Mutating an antibody Fv against a helix-turn-helix protein

The target is a helix-turn-helix domain-containing protein from Candidatus Gottesmanbacteria.

Target sequence: MALGEDWPDLLTVREVAKILRVSPLTIKRWGKRGKLPAIRINSRGDRRYKKEAVLWLLGLQEKSNSV

Starting Fv, with heavy chain (HC) and light chain (LC) each numbered sequentially: VH: EVQLLESGGGLVQPGGSLRLSCAASGFDEDTIVMSWVRQAPGKGLEWVSAIILILDRTYYADSVKGRFTISRDNSKNTLYLQMNSLRAEDTAVYYCVKRQRTYIGSELTESFSWGRGTTVTVSS VL: QSVLTQPPSVSEAPGQRVTIACSGSSSKIGSYYISWYQQLPGKAPTLLIYYNDKRASGVSDRFSGSKSGTSASLAISGLQSEDEADYYCAARENNTLLYVFGGGTKVTVL

The two are predicted to dock like this:
């Protein structure tokens, strides 16, 4: 019954915002501050977030190998 | 200095109820989890319950599931533990624990703050 | 519910070194990160060590932690009378908020 077992390995800004119950703008600000690092995946700069980084932010992961 | 102040403990008969409170100086974005941990007289520590603040997602030890409810009131910065159907084995000091994750530069660090505890005695 | 085993007590003379073992009974305990708490008589516990070997802020370098396999250890060098306390190891599995504490070890300074 672990939270995040049904999440994809990479999450969109919209998916993370829904999970954390904050605006997508807040998610982008957290990425800029390093609180929740983002991966840019195309020439348009679309953001993705590792599942493990989101779990770490929630206190469910003790260490993250992501930046 | 930020402190966690537990209250609401007391003497209660088996089958009774109590609600514990933990007043905090505020939940900032680095505060990720609040927990209750208890310690029976002369015994070790036992994790009781926790809540992920941003989600209001709750977790319970098997020994208290269905009897205890963790909750909070953000407008008053208070964490609660509602304890129903109390048993003699619930006799303990109950500690409120705040878990924070924060940054020093780009490095993430963690800290824990414990309250002073409130005593619950379940006895006839 | 405790799956972490600690000796119930250890004693040593002032200035000496004591070591407290914390061992698991689960085949997956090796993936857990171990923390250590000090509880002075009549006080709430305080964090000493987290992530196996990192000292919490303000903790003396006389305290050190290590982990090998399913066993973890807290060492106190230069033992002082103020180190008389109960010491608890704790583990938390990733993807849960479940904390498991060891039974505690009373350190006595002779």
């Amino acid at each position: 019954m672990a939270l995040g077992e049904d999440w994809p390995d990479l999450l969109t800004v919209r998916e993370v915002a829904k999970i954390l119950r904050v605006s997508p703008l807040t998610i982008k600000r957290w990425g800029k501050r390093g609180k929740l690092p983002a991966i840019r995946i195309n020439s348009r700069g679309d953001r993705r977030y590792k599942k493990e980084a989101v779990l770490w932010l929630l206190g469910l992961q003790e260490k993250s190998n992501s930046v | 200095e930020v402190q966690l102040l537990e209250s609401g403990g007391g003497l209660v008969q088996p089958g009774g109820s109590l609600r514990l409170s933990c007043a905090a100086s505020g939940f900032d974005e680095d505060t990720i989890v609040m927990s209750w941990v208890r310690q029976a007289p002369g015994k070790g520590l036992e994790w009781v319950s926790a809540i992920i603040l941003i989600l209001d997602r709750t977790y319970y030890a098997d020994s208290v599931k269905g009897r205890f409810t963790i909750s909070r009131d953000n407008s008053k910065n208070t964490l609660y533990l509602q304890m129903n159907s109390l048993r003699a084995e619930d006799t303990a000091v109950y500690y409120c624990v705040k878990r924070q994750r924060t940054y020093i530069g780009s490095e993430l660090t963690e800290s824990f703050s414990w309250g002073r505890g409130t005593t619950v005695t379940v006895s006839s | 519910q405790s799956v972490l085993t600690q000796p119930p007590s250890v004693s040593e003379a002032p200035g000496q070194r004591v070591t407290i073992a914390c061992s698991g009974s689960s085949s997956k305990i090796g993936s857990y990160y171990i923390s250590w708490y000090q509880q002075l008589p009549g006080k709430a516990p305080t964090l000493l060590i987290y992530y196996n070997d990192k000292r919490a802020s303000g903790v003396s370098d006389r305290f050190s932690g290590s982990k090998s396999g399913t066993s973890a250890s807290l060492a106190i060098s230069g033992l002082q009378s103020e180190d008389e306390a109960d010491y608890y190891c704790a583990a938390r599995e990733n993807n849960t908020l479940l904390y498991v504490f060891g039974g505690g070890t009373k350190v006595t300074v002779l």

All structures and outcomes here are computed rather than measured, so real binding may differ.

Trial 1. The mutations are HC leucine 55 to aspartate and LC asparagine 95 to tryptophan. HC Leu55, in CDR-H2, rests against target Leu20, Arg21 and Leu58, while LC Asn95, in CDR-L3, shares a backbone hydrogen bond with target Leu60. The prediction is a large regression from the starting design, which remains the baseline (the best design so far). No reliable pose emerges. A charge beside leucines and a bulky ring in CDR-L3 are both plausible causes.

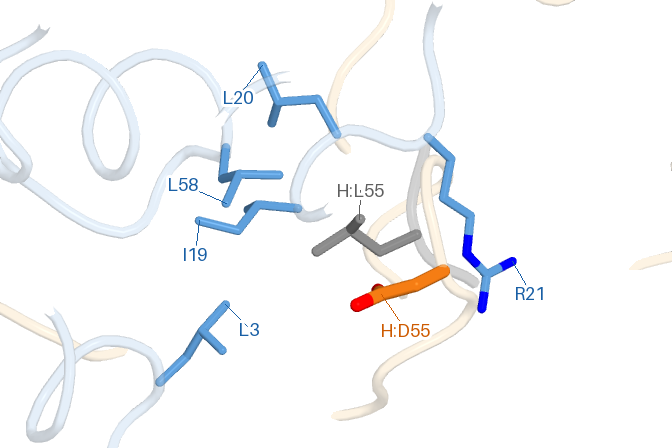
HC leucine 55 to aspartate, with the old side chain gray, the new one orange, and target Leu3, Ile19, Leu20, Arg21 and Leu58 blue. Here and below, any dashes link polar atoms that lie close in one sampled model; only those that persist from model to model count as bonds in the text.

Trial 2. HC tyrosine 103 to isoleucine comes with LC arginine 92 to lysine. The CDR-H3 tyrosine only grazes target Gly34 and Lys35, while the CDR-L3 arginine hydrogen-bonds to the target's Gly59 backbone and forms a salt bridge with its Glu62. The pair is predicted to be better and becomes the baseline. HC Ile103 makes a backbone hydrogen bond with target Gly34 and lies against Pro37 and Trp56. LC Lys92 keeps both of the arginine's interactions and adds packing against target Glu62. Either closer fit could explain the gain.

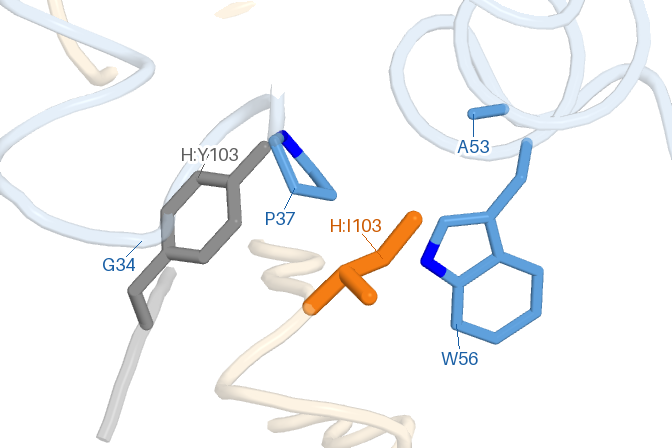
HC tyrosine 103 to isoleucine near target Gly34, Pro37, Ala53 and Trp56, with the old binder overlaid on the new pose.

Trial 3. Here we have HC tyrosine 59 to arginine in CDR-H2 and LC tyrosine 51 to glutamine in CDR-L2. The rings contact target Leu60 and Lys63, respectively. The mutations make little difference to predicted binding, so the baseline stays. HC Arg59 finds no lasting partner, and LC Gln51 just brushes target Trp56. Contacts shift elsewhere, with HC Ile54 reaching target Val22 and Trp30, which may offset the losses.

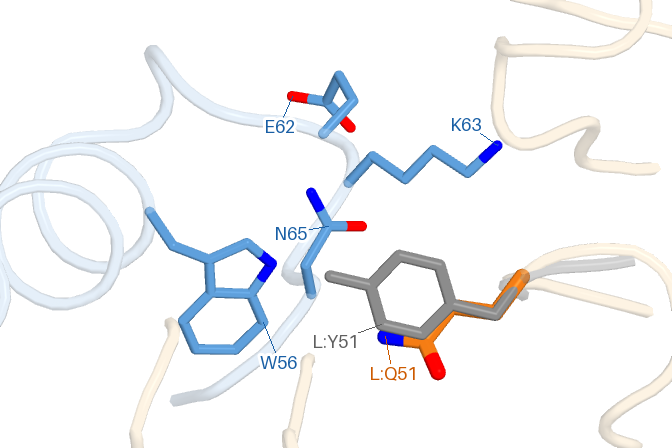
LC tyrosine 51 to glutamine, with target Trp56, Glu62, Lys63 and Asn65.

Trial 4. This trial combines HC aspartate 30 to glycine with LC leucine 97 to isoleucine. The CDR-H1 aspartate forms salt bridges with target Arg33 and Lys35, and the CDR-L3 leucine covers target Gly59 and Leu60. The expected consequence for complex formation is a loss, and neither is kept. LC Ile97 retains the leucine's contacts, but HC Gly30 hardly reaches target Lys35, and HC Ile32 leaves target Leu57 and Leu58. Removing an acid from a basic patch is the likelier cause, though it is not tested alone.

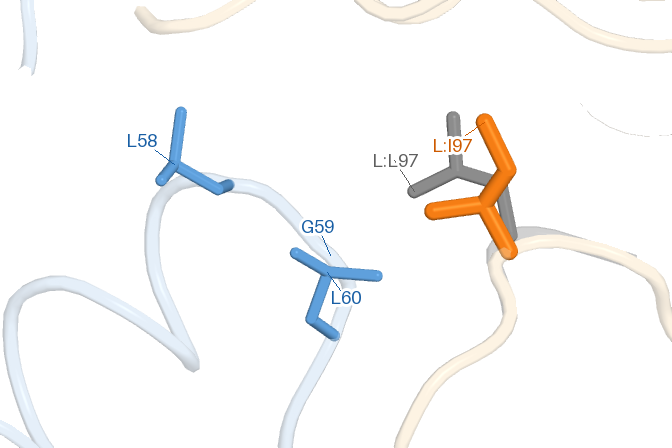
LC leucine 97 to isoleucine, with target Leu58, Gly59 and Leu60.

Trial 5. The mutations are HC isoleucine 54 to threonine in CDR-H2 and HC leucine 108 to tyrosine in CDR-H3. The isoleucine touches target Leu20, and the leucine touches target Trp56 and Lys63. The prediction is an improvement on the baseline, and both carry forward. HC Thr54 hydrogen-bonds to the target's Leu20 backbone and meets Val22, while HC Tyr108 keeps the same partners. HC Asp30 and Ile32 also pick up target Trp30. Threonine may help by offering a hydroxyl to exposed backbone, but the credit belongs to the pair.

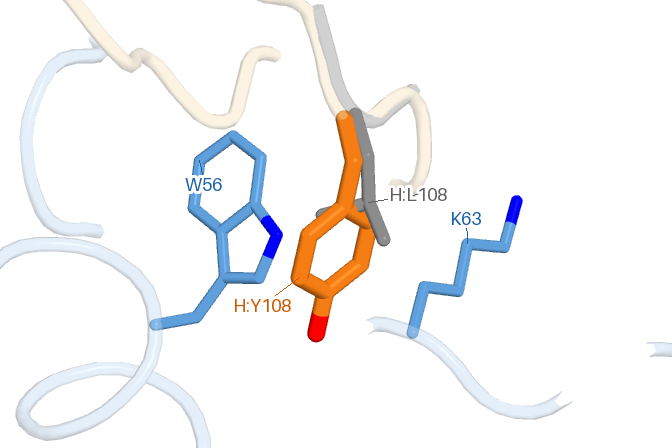
HC leucine 108 to tyrosine, with target Trp56 and Lys63.

Trial 6. HC leucine 55 to phenylalanine is paired with LC leucine 97 to glutamine. The first leucine sits against target Leu20 and Arg21, the second against target Gly59 and Leu60. Compared with the baseline, the modelled result is worse, so both are dropped. HC Phe55 contacts target Leu3 and Leu58 instead, and neighboring HC Thr54 loses its hydrogen bond. LC Gln97 bonds to the target backbone at Leu58 and Gly59 but gives up Leu60. The new hydrogen bonds apparently do not repay the disturbed fit.

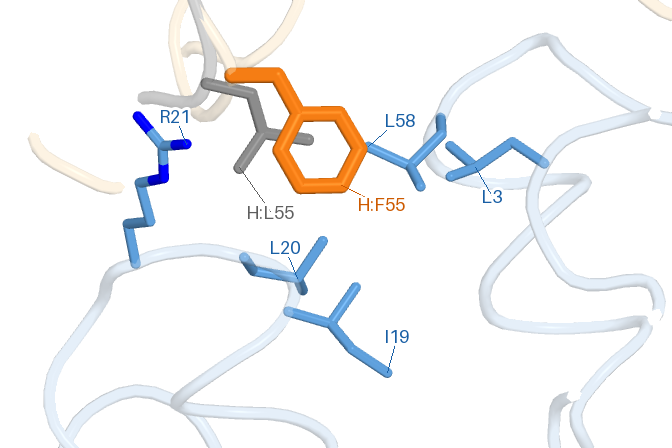
HC leucine 55 to phenylalanine, with target Leu3, Ile19, Leu20, Arg21 and Leu58.

Trial 7. Both mutations fall in CDR-H3: HC arginine 101 to serine and HC isoleucine 103 to lysine. The arginine lies along target Trp56 and Gly59, bonds to the Trp56 backbone and pairs with Glu62. The isoleucine contacts target Gly34, Pro37, Ala53 and Trp56. Together the mutations are expected to leave binding about the same, and the baseline stands. HC Ser101 keeps only the packing against target Trp56, and HC Lys103 has no stable contact. HC Arg99 gains bonds to the target backbone at Trp56 and Leu57, which may compensate, but the contacts do not fully explain such tolerance.

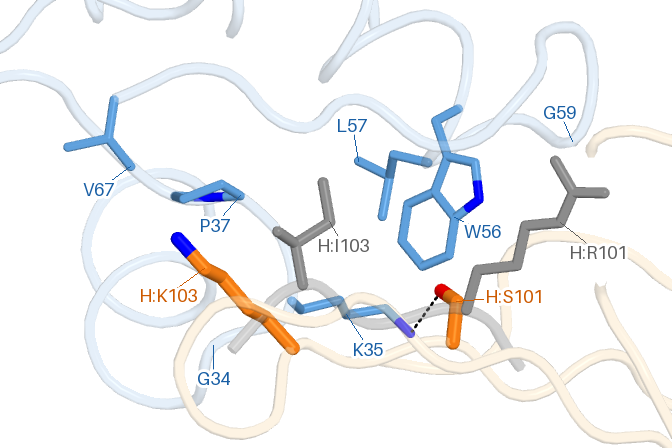
HC arginine 101 to serine and isoleucine 103 to lysine, with target Gly34, Lys35, Pro37, Trp56, Leu57 and Gly59.

Trial 8. HC tyrosine 59 to phenylalanine comes with LC serine 31 to threonine. The tyrosine leans on target Leu60, while the CDR-L1 serine has no consistent partner. For complex formation, the prediction shows essentially no difference, and neither is adopted. HC Phe59 still meets target Leu60, and LC Thr31 stays unengaged, so the tyrosine hydroxyl looks dispensable.

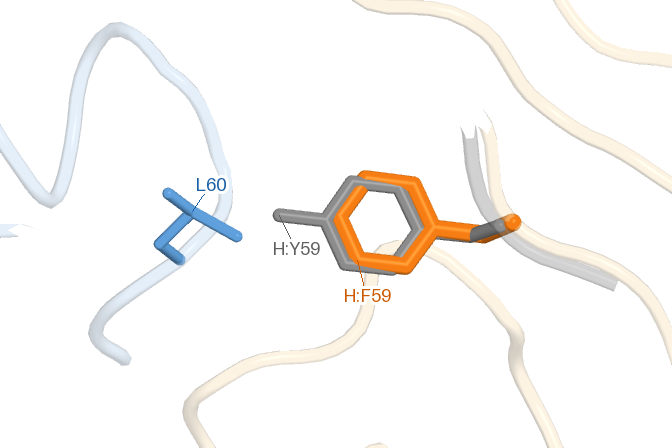
HC tyrosine 59 to phenylalanine, with target Leu60.

Trial 9. HC leucine 55 to alanine, on its own, shortens the side chain that meets target Leu20 and Arg21. The computed result is a regression from the baseline, so leucine stays. HC Ala55 only skims target Ile19 and Arg21, and HC Thr54 again loses its bond to the target's Leu20 backbone. Leucine probably both fills this patch and holds its neighbor in position.

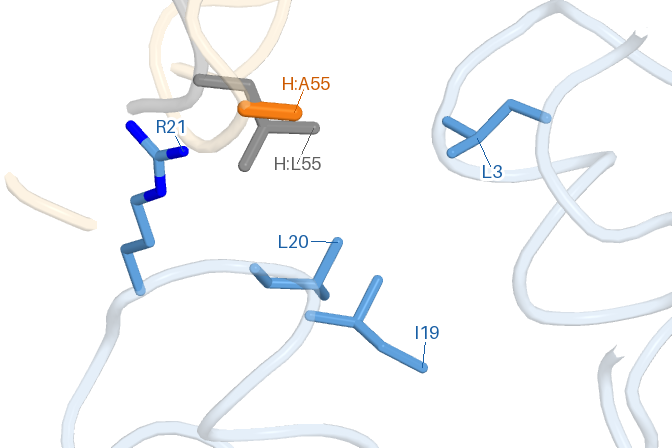
HC leucine 55 to alanine, with target Leu3, Ile19, Leu20 and Arg21.

Trial 10. The mutations are HC arginine 57 to phenylalanine and LC leucine 97 to tyrosine. The CDR-H2 arginine touches target Leu3, and the leucine covers target Gly59 and Leu60. The pair is predicted to be far worse than the baseline and is discarded. HC Phe57 makes no lasting contact, and LC Tyr97 keeps only target Gly59. The target Leu3 contact also disappears in trials 3 and 8 without a net cost, which casts some suspicion on the tyrosine, although the contacts hardly account for so large a drop.

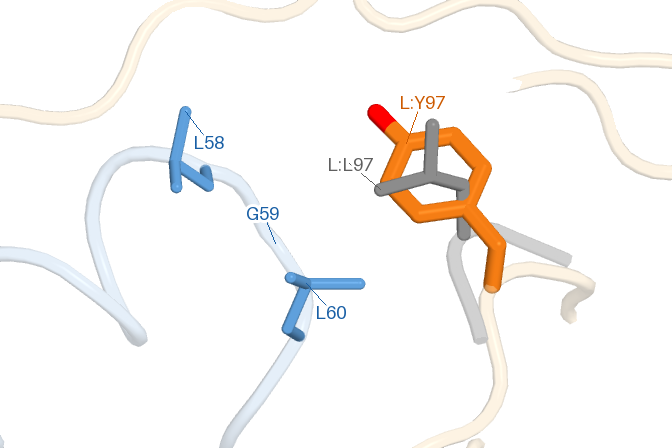
LC leucine 97 to tyrosine, with target Leu58, Gly59 and Leu60.

Trial 11. LC tyrosine 32 to glutamine replaces a CDR-L1 ring that lies against target Glu62. It makes no appreciable difference to predicted binding, and the baseline is unchanged. LC Gln32 loses that contact, while HC Glu29 gains a hydrogen bond to target Thr26 and HC Arg99 gains one to the target's Leu57 backbone. The ring's contribution seems small or easily replaced.

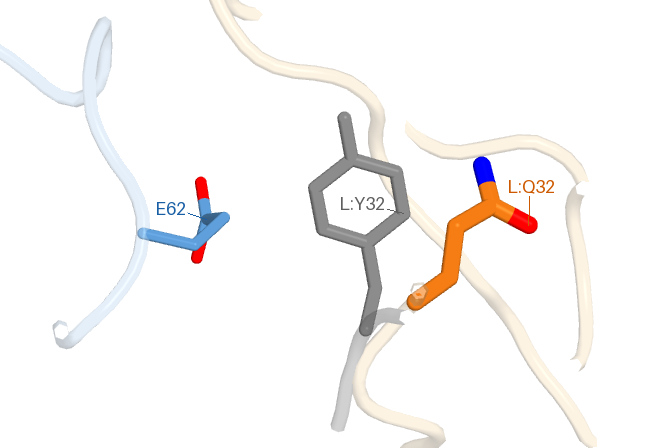
LC tyrosine 32 to glutamine, with target Glu62.

Trial 12. HC arginine 101 to lysine changes the residue that engages target Trp56, Gly59 and Glu62. The modelled effect on complex formation is a loss, so arginine stays. HC Lys101 rests against target Trp56 and Leu57, without the backbone hydrogen bond or the salt bridge. Positive charge alone appears insufficient. However, serine also lacks those bonds in trial 7 and is tolerated. The compensation by HC Arg99 seen there, or the accompanying mutation, may explain the difference.

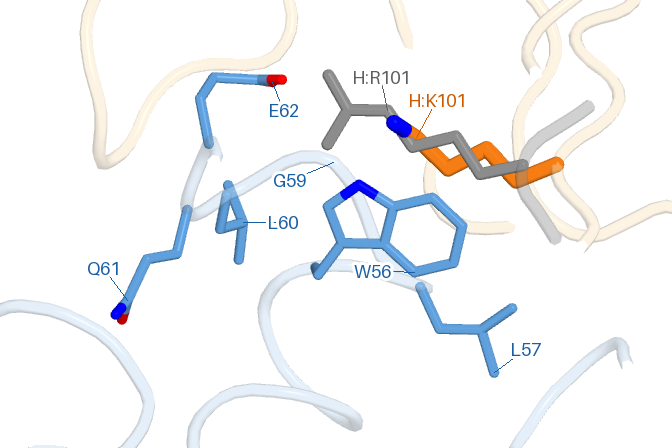
HC arginine 101 to lysine, with target Trp56, Leu57, Gly59 and Glu62.

Trial 13. LC serine 31 to aspartate is combined with LC lysine 92 to arginine, a return to the starting residue. The serine has no regular contact, whereas the lysine bonds to the target's Gly59 backbone and pairs with its Glu62. The prediction is a regression from the baseline, and neither is kept. LC Asp31 grazes target Lys63 and Ser64. LC Arg92 touches target Glu62 but makes neither polar interaction, and LC Asn94 loses target Gln61 and Glu62. Arginine makes both interactions in the starting design, so the aspartate or the altered surroundings may share the blame.

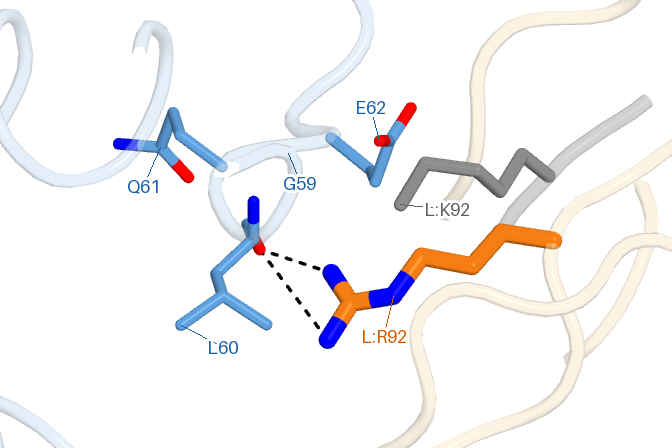
LC lysine 92 to arginine, with target Gly59, Leu60, Gln61 and Glu62.

Trial 14. Here we have HC isoleucine 52 to tyrosine and LC leucine 97 to lysine. The CDR-H2 isoleucine meets target Leu58 and Leu60, and the leucine meets target Gly59 and Leu60. The pair is expected to impair binding and is dropped. HC Tyr52 contacts target Gly59 instead, LC Lys97 scarcely reaches target Leu60, and the CDR-H1 contacts rearrange. A large ring and a charge probably suit the target's two leucines less well than compact aliphatic groups do.

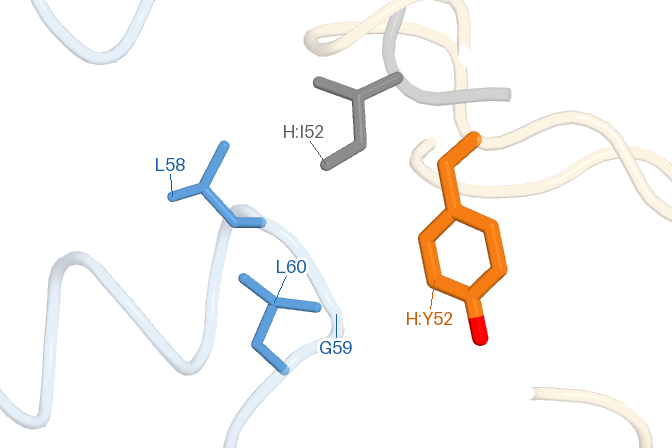
HC isoleucine 52 to tyrosine, with target Leu58, Gly59 and Leu60.

Trial 15. HC isoleucine 32 to leucine alters a CDR-H1 residue touching target Trp30, Lys35 and Leu57. The predicted consequence for complex formation is a gain, and this becomes the baseline. HC Leu32 keeps target Trp30 and Leu57 but leaves Lys35, which now forms a backbone hydrogen bond with HC Arg101. Since the two side chains are isomers, shape is the likely reason: moving the branch outward may let CDR-H3 settle closer.

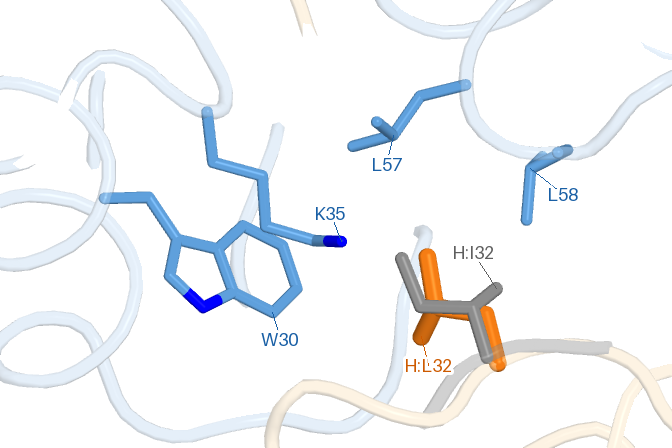
HC isoleucine 32 to leucine, with target Trp30, Lys35, Leu57 and Leu58.

Trial 16. Both mutations are in CDR-L3: LC asparagine 94 to proline and LC leucine 97 to threonine. The asparagine touches target Gln61 and bonds to the Glu62 backbone, and the leucine covers target Gly59 and Leu60. Against the baseline, the computed result is worse, so neither is retained. LC Pro94 disengages, and LC Thr97 trades target Leu60 for a bond to the Leu58 backbone. LC Lys92 also loses its bond to target Gly59, suggesting a wider disturbance of the loop.

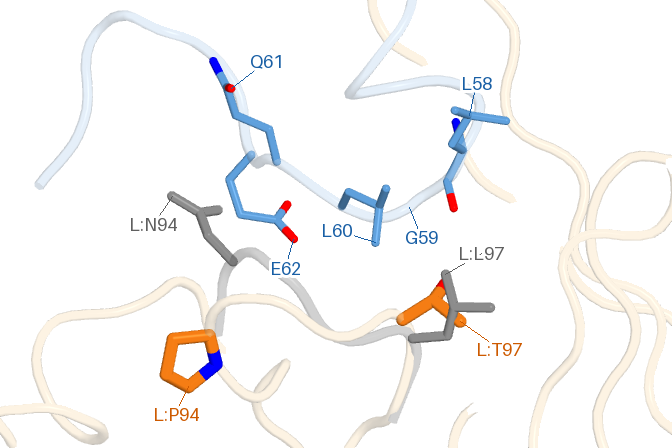
LC leucine 97 to threonine and asparagine 94 to proline, with target Leu58 through Glu62.

Trial 17. LC leucine 97 to threonine is now tried alone, at the same contact with target Gly59 and Leu60. The prediction is a regression from the baseline, and leucine stays. LC Thr97 bonds to the target backbone at Leu58 and Gly59 but loses Leu60, while LC Lys92 loses its hydrogen bond and salt bridge. Threonine is therefore unfavorable even without the proline, probably because its polar contacts cannot replace what is lost.

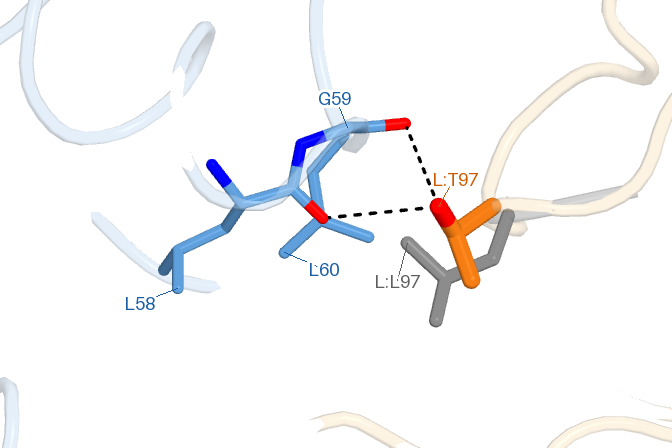
LC leucine 97 to threonine, with target Leu58, Gly59 and Leu60.

The best design overall comes from trial 15 and carries HC Leu32, Thr54, Ile103 and Tyr108 with LC Lys92. It is predicted to be far better than the start, with moderate confidence in the modelled interface.

Final sequence: VH: EVQLLESGGGLVQPGGSLRLSCAASGFDEDTLVMSWVRQAPGKGLEWVSAIILTLDRTYYADSVKGRFTISRDNSKNTLYLQMNSLRAEDTAVYYCVKRQRTIIGSEYTESFSWGRGTTVTVSS VL: QSVLTQPPSVSEAPGQRVTIACSGSSSKIGSYYISWYQQLPGKAPTLLIYYNDKRASGVSDRFSGSKSGTSASLAISGLQSEDEADYYCAAKENNTLLYVFGGGTKVTVL

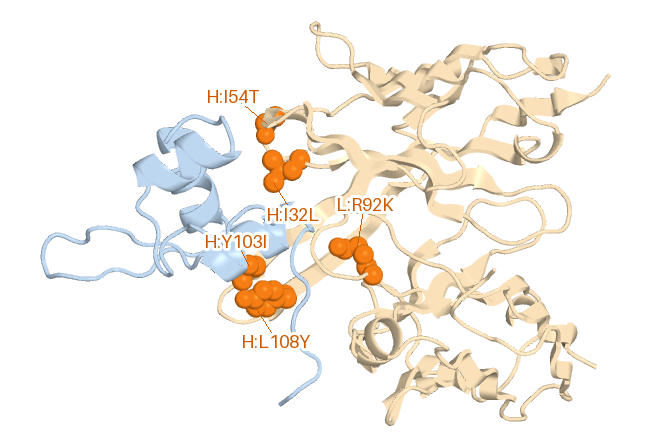
The final complex, with the target pale blue, the binder pale orange, and side chains that differ from the start as orange spheres.

For this target, the predictions favor medium-sized aliphatic side chains on its hydrophobic patches: HC Leu32 against target Trp30 and Leu57, HC Leu55 against Leu20 and Arg21, and LC Leu97 against Gly59 and Leu60. Single mutations support each of these. Paired mutations give less direct support to HC Ile52 on target Leu58 and to HC Ile103 and Tyr108 around target Trp56.

Around that core, the predictions favor an acid at HC 30 facing target Arg33 and Lys35, a small hydroxyl side chain at HC 54 for the target's Leu20 backbone, and lysine at LC 92 for target Gly59 and Glu62, all inferred from paired changes. At HC 101, arginine is preferred to lysine. HC 59 and LC 32 and 51 look more forgiving.

The changes to avoid are those that accompany weaker predicted binding: shrinking, enlarging or charging HC 55, removing the HC 30 acid, and replacing LC Leu97, even when the replacement gains hydrogen bonds to the target backbone.